Changing a nanobody against a RinA family activator

The target is a RinA family phage transcriptional activator from Garciella nitratireducens: MNNMYKKTIRLLGDYNAMKAHIQKLKRDIENIDYIGVSASSTEDTVSKTNKFYSAVENEVVDREKFVENTTKEIKRLELEVKNIDEAYKILSDKEKKVIKLKYFETNNNEWFKIAWKVGYSEQHCRRIRNHAVKKMEKVIFGK

The starting nanobody, numbered sequentially along its chain, is: QVQLQESGGGLVQAGGSLRLSCAASGNTSGINSMGWYRQAPGKEREFVAAITRGGTTDYADSVKGRFTISRDNAKNTVYLQMNSLKPEDTAVYYCASVGNGYWGQGTQVTVSS

The predicted pose of the binder on its target:
Amino acid sequence: MNNMYKKTIRLLGDYNAMKAHIQKLKRDIENIDYIGVSASSTEDTVSKTNKFYSAVENEVVDREKFVENTTKEIKRLELEVKNIDEAYKILSDKEKKVIKLKYFETNNNEWFKIAWKVGYSEQHCRRIRNHAVKKMEKVIFGK
Amino acid sequence: QVQLQESGGGLVQAGGSLRLSCAASGNTSGINSMGWYRQAPGKEREFVAAITRGGTTDYADSVKGRFTISRDNAKNTVYLQMNSLKPEDTAVYYCASVGNGYWGQGTQVTVSS
Repeated sequence: MNNMYKKTIRLLGDYNAMKAHIQKLKRDIENIDYIGVSASSTEDTVSKTNKFYSAVENEVVDREKFVENTTKEIKRLELEVKNIDEAYKILSDKEKKVIKLKYFETNNNEWFKIAWKVGYSEQHCRRIRNHAVKKMEKVIFGK
Repeated sequence: QVQLQESGGGLVQAGGSLRLSCAASGNTSGINSMGWYRQAPGKEREFVAAITRGGTTDYADSVKGRFTISRDNAKNTVYLQMNSLKPEDTAVYYCASVGNGYWGQGTQVTVSS
């Protein structure tokens, strides 16, 4: 209970950051071919010996390795975000509102503000959050 | 054993201003935040603005920039300055302390076009 419950809370707190990071990683892949092609074309034209071939081969391998690793990380993050989205769908309307306000809307995460927006005490909002997190934990981590 | 008393409601033309007051009396030591809800006929009660004892505020999007909530801790009184009023602001305005379950009886605000 404690370990997976705490992990679920941490995932919820990172939800927006994970979504933003996915987009940053996609841009990194998109831009690497442009940057790498430009850098390769401006390299020294004086030497066309072993030094030139070695630099070109290393750049190609490095770019393929970067794209492969970055794509794997994107897929990992996308799965985590999808798991959160699916877990959110099973929540009651009250639970959805509290979770959205606490974790998905970055400017409204104080319990005082959440309480006034939903019309419950802070203590009651925390109880609703705790019940919601237990439900989401089961969906995300599955037993 | 806390009573919340609203005052300052009334009829005003669109574009006008009103200032609502809410005085808390009784054992107020447990009250941290106070604020306002409103309810128009046939609609659900909605959040308007709230303020903590330390002065932190929050507003509904529909009133940001037009309404200002403030607090006099010595008097246990909260004020809502309502400027640039619109017909859609017409409602009964309730003072509340949501965390403690205290509600005023409400004061009518009517904005004519």

All structures here are predicted, and every binding outcome is computed from them rather than measured.

Under T57M/D58V, binding to the target is predicted to be better. Both changes sit in CDR2. Position 57 only grazes the target's F112 and K113, before and after. D58 lies against K113 and forms a salt bridge with the target's K117, while valine gives up that bridge and rests against both F112 and K113. Nonpolar contact may be worth more here than an exposed charge pair, though neither change is tested alone. This design becomes the parent sequence.

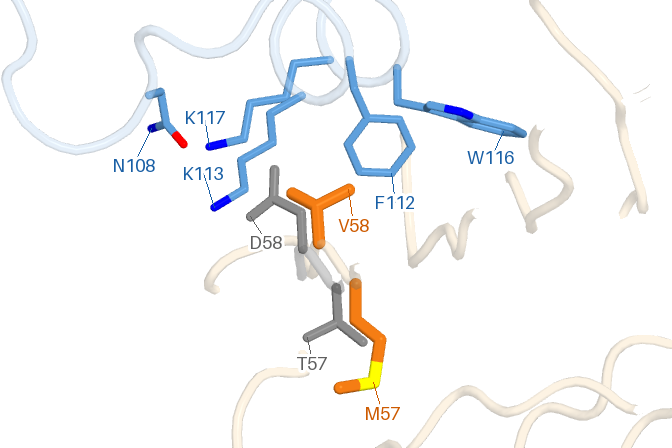
T57M/D58V near target residues F112, K113 and K117, with old side chains in gray, new ones in orange and the target's residues in blue. Each close-up shows one of several predicted models, with close polar atoms joined by dashes; some don't hold up in repeat predictions, and the text doesn't count them.

S97T: a much worse binder, by prediction. S97, in CDR3, only brushes the target's W116, and with threonine the nanobody cannot be placed reliably on the target. So light a contact doesn't explain why one added methyl group costs so much. The parent sequence keeps S97.

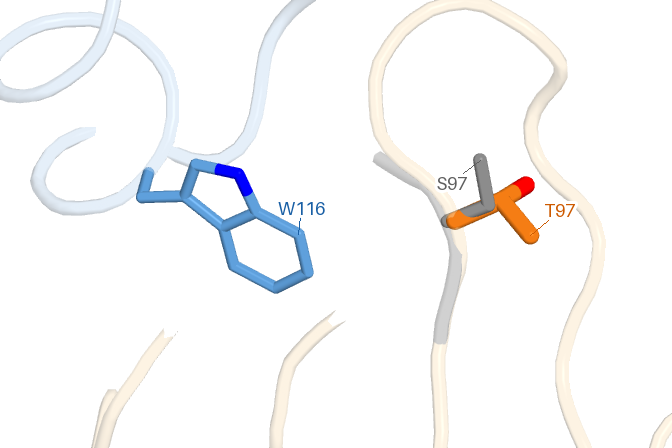
S97T overlaid on the parent's pose, beside the target's W116.

If T56L is engineered into this binder, the target is expected to find it a far looser partner. T56, in CDR2, rests against the target's F112. Leucine might seem a natural neighbor for an aromatic ring, but it yields no trustworthy complex. Its extra bulk or missing hydroxyl could be responsible, and the change is dropped.

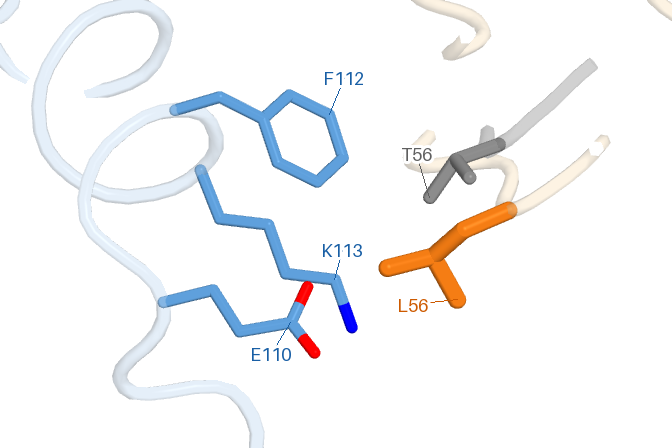
T56L with target residues E110, F112 and K113.

With A96V/S97Y, modelled binding is much worse. In the parent's CDR3, A96 sits snugly against the target's W116, with S97 at the edge of the same residue. Both replacements are larger, and the binding arrangement becomes uncertain. Crowding is plausible, but it can't be pinned on either change, and neither is kept.

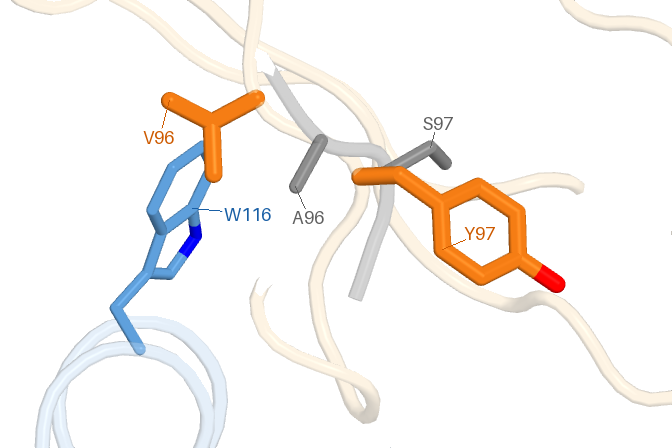
A96V/S97Y beside the target's W116.

G35N: a far weaker predicted binder. G35, in CDR1, makes only glancing contact with the target's W116, and the asparagine design has no dependable fit. Glycine may matter for the space it leaves, which an amide side chain would fill. G35 stays.

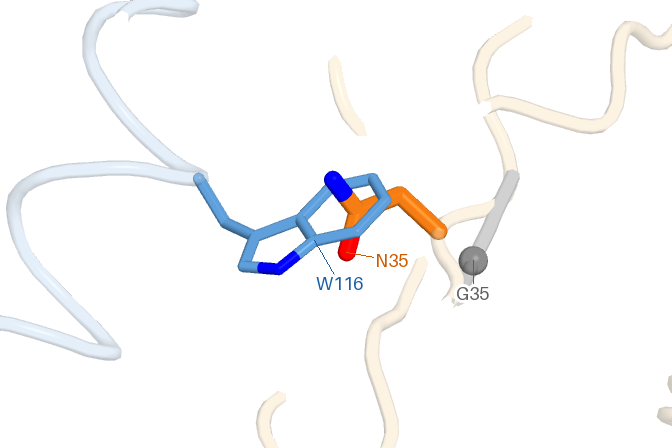
G35N overlaid on the parent's pose, next to the target's W116.

Put V98W into this binder, and the target is predicted to hold it much more loosely. V98, in CDR3, nestles against the target's W116 and the loop residues G119 and Y120. With tryptophan, the model finds no convincing placement. A spot that suits compact valine probably can't take a double ring, so the change is discarded.

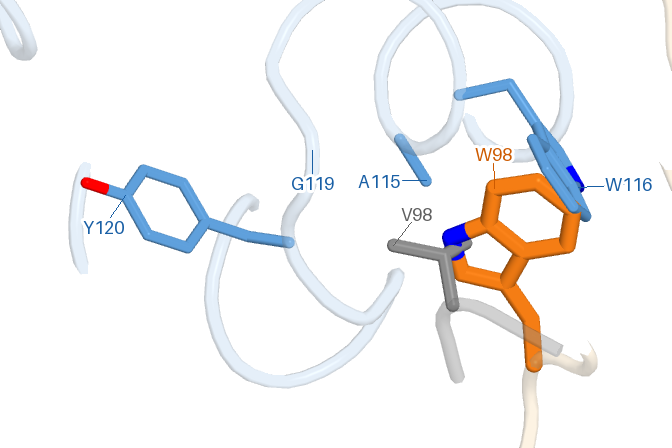
V98W overlaid on the parent's pose, with target residues W116, G119 and Y120.

Under G99N, computed binding is better. G99, in CDR3, only skims the target's S121. Asparagine reaches the target's E122, lying against it and hydrogen bonding to both its side chain and its backbone. An amide can donate and accept hydrogen bonds, which likely suits this polar edge of the site. N99 joins the parent sequence.

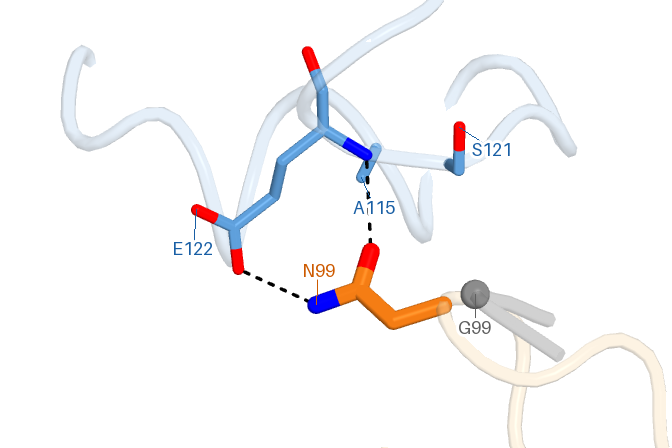
G99N with target residues A115, S121 and E122.

T56S: a better binder in the prediction. Serine stays against the target's F112, as threonine does, so the contacts offer no clear explanation. Taken with the leucine result, it suggests that this CDR2 position prefers a small side chain, perhaps one with a hydroxyl. S56 is carried forward.

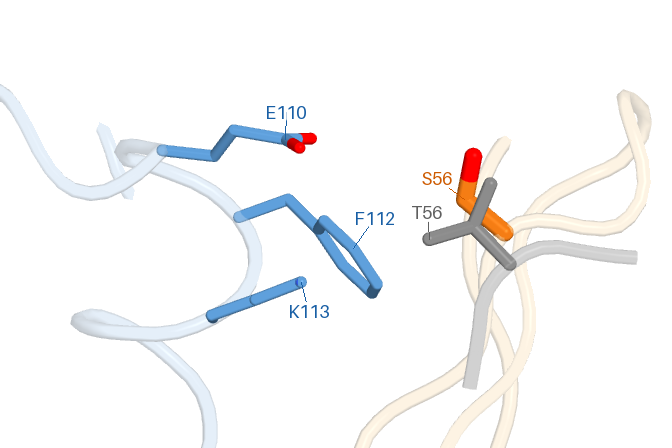
T56S with target residues E110, F112 and K113.

If S33W/G35K is built into the parent, the target is expected to find it a much looser partner. In CDR1, S33 both hydrogen bonds to the target's W116 and lies against it, with G35 close by. The design loses serine's hydroxyl and adds large side chains at both positions, and no reliable complex emerges. Either change could be obstructing W116, and both are dropped.

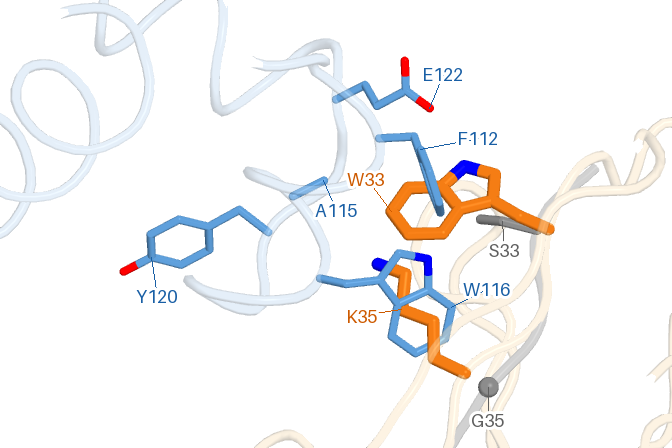
S33W/G35K overlaid on the parent's pose, with target residues including F112, W116 and Y120.

Under V58K, predicted binding is far worse. V58 rests on the target's F112 and K113, whereas the lysine design can't be positioned with any certainty. A long, positively charged side chain is probably unwelcome so near the target's own K113 and K117. Valine remains.

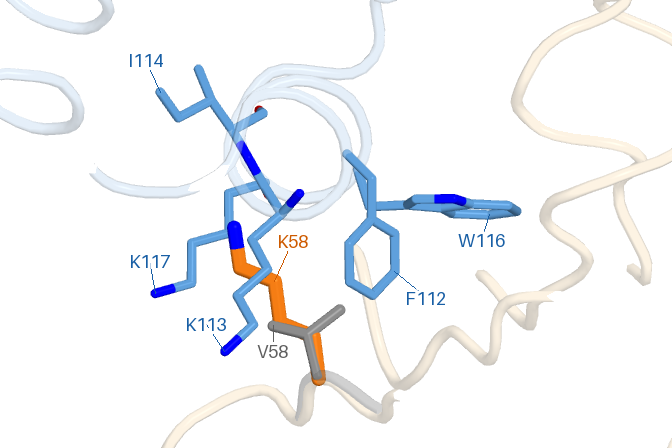
V58K overlaid on the parent's pose, with target residues including F112, K113 and K117.

N99S: a worse binder, as modelled. Serine settles against the target's S121, and asparagine's hydrogen bonds and close contact with E122 disappear. Over in CDR2, S56 also loses touch with the target's F112. Serine is polar but seems too short to do asparagine's job, so the parent keeps N99.

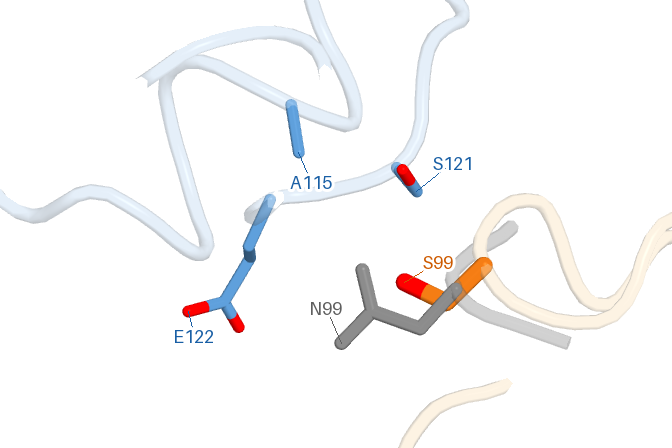
N99S with target residues A115, S121 and E122.

If M57D is introduced, the target is predicted to find the binder an essentially unchanged partner. Aspartate, like methionine, has only a fleeting contact with the target's F112 and K113. Tolerating such different chemistry suggests that position 57 contributes little, and hints that D58V drove the earlier gain. The parent sequence retains M57.

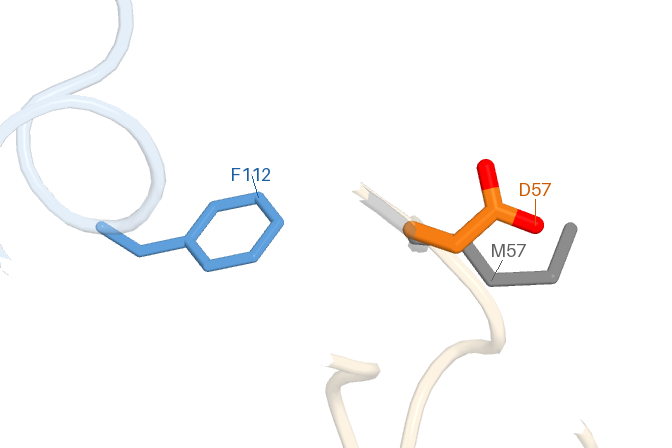
M57D near the target's F112.

With G35A, binding is computed to be much worse. Alanine adds just a methyl group where glycine skirts the target's W116, yet the complex becomes uncertain. Together with G35N, this suggests that even a small side chain is too much here, or that the nanobody needs glycine's backbone flexibility. The change is not kept.

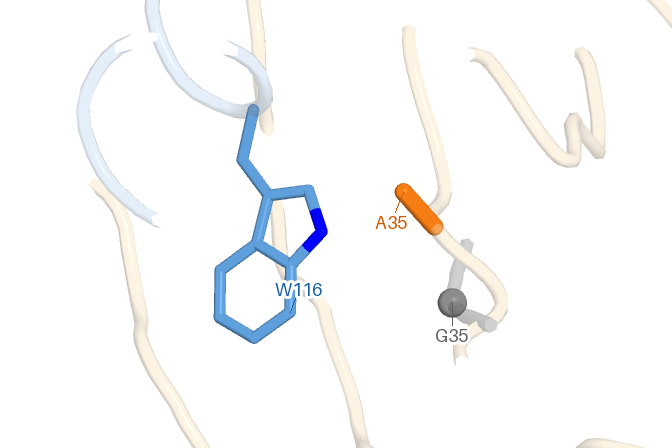
G35A beside the target's W116.

A50Q: a far poorer predicted binder. A50, in CDR2, presses its methyl group against the target's W116. Glutamine is longer and polar, and it leaves the model without a credible binding arrangement. It probably intrudes on the room that the tryptophan ring needs, so A50 stays.

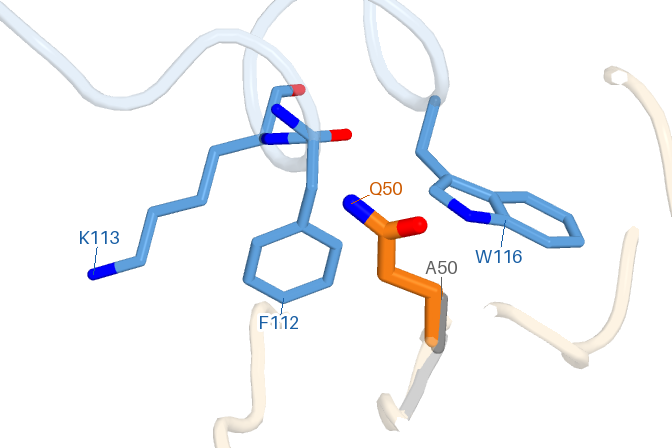
A50Q overlaid on the parent's pose, with target residues F112, K113 and W116.

If S33N/V98E is engineered in, the target is expected to find this a much looser partner. N33 preserves serine's hydrogen bond and close contact with the target's W116. E98, however, only grazes W116 and loses valine's contacts with the target's G119 and Y120. The rest of CDR3 changes partners too: N99 leaves the target's E122 for A115 and W116, and the binder's N100 hydrogen bonds to the backbone of G119. A charge in valine's nonpolar niche is the likelier cause, though the pairing prevents a firm assignment. Neither change is retained.

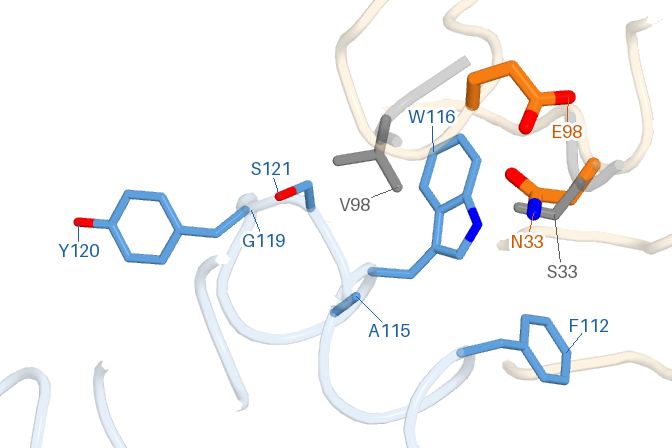
S33N/V98E with target residues including W116, G119 and Y120.

Under S33R/T52S, binding to the target is predicted to be far worse. S33 hydrogen bonds to the target's W116, and T52, in CDR2, leans on the target's F112. With both replaced, there is no dependable complex. Arginine may crowd W116, or the shorter serine may cover F112 less well, and this design can't separate the two. The parent sequence stands.

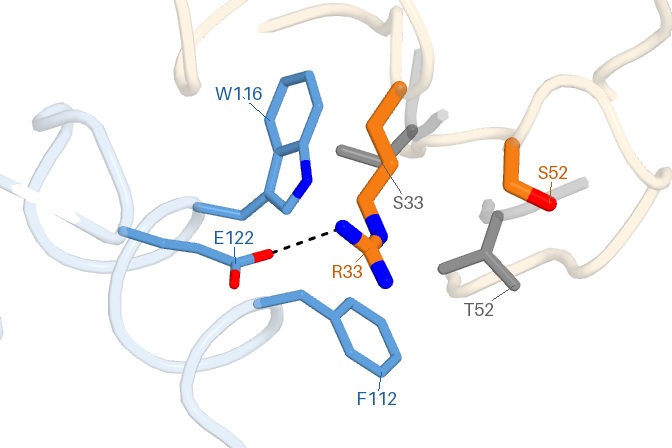
S33R/T52S with target residues F112, W116 and E122.

A50R/A96N: a much weaker binder, according to the model. Both alanines, in CDR2 and CDR3 respectively, lie against the target's W116. Replacing them with larger polar residues leaves the nanobody's placement unresolved. That fits a need for small nonpolar side chains around the ring, without showing which change matters more. Both are dropped.

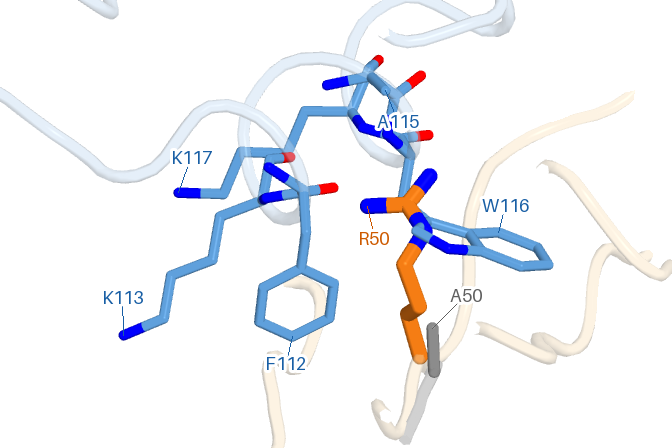
A50R overlaid on the parent's pose, with target residues including F112, W116 and K117.

The best design overall carries T56S/T57M/D58V/G99N. It is predicted to bind far better than the starting nanobody, with moderate confidence in the modelled interface. Its sequence is: QVQLQESGGGLVQAGGSLRLSCAASGNTSGINSMGWYRQAPGKEREFVAAITRGGSMVYADSVKGRFTISRDNAKNTVYLQMNSLKPEDTAVYYCASVNNGYWGQGTQVTVSS

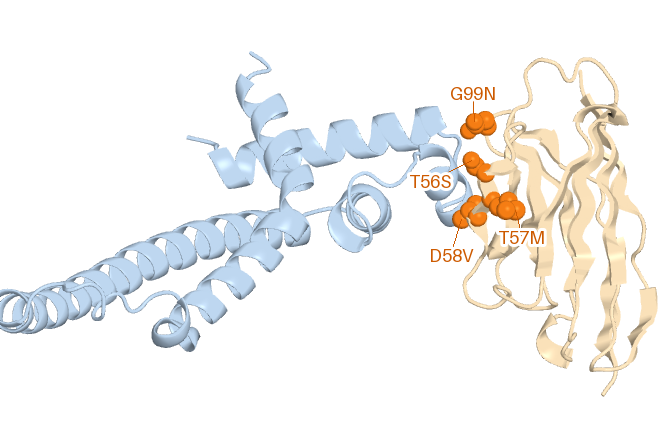
The whole final complex, with the target in pale blue, the binder in pale orange and the side chains changed from the start as orange spheres.

The predictions favor a binder that makes room for the target's W116. The binder's S33 hydrogen bonds to it, A50 and A96 supply small nonpolar surfaces, and compact V98 links it to the target's G119 and Y120. G35 and S97 appear best left alone despite their light contacts. Two framework aromatics, never varied here, also take part: Y37 lies against W116 and hydrogen bonds to its backbone, while F47 contacts W116 and the target's K117.

Around the target's F112, the predictions favor modest side chains: T52, a small serine at 56 and a nonpolar valine at 58, which also meets K113. Position 57 seems tolerant. At the polar edge, they favor asparagine at 99, long enough to hydrogen bond with the target's E122. What they disfavor is added bulk around W116, leucine at 56, a positive charge at 58 and probably a negative one at 98.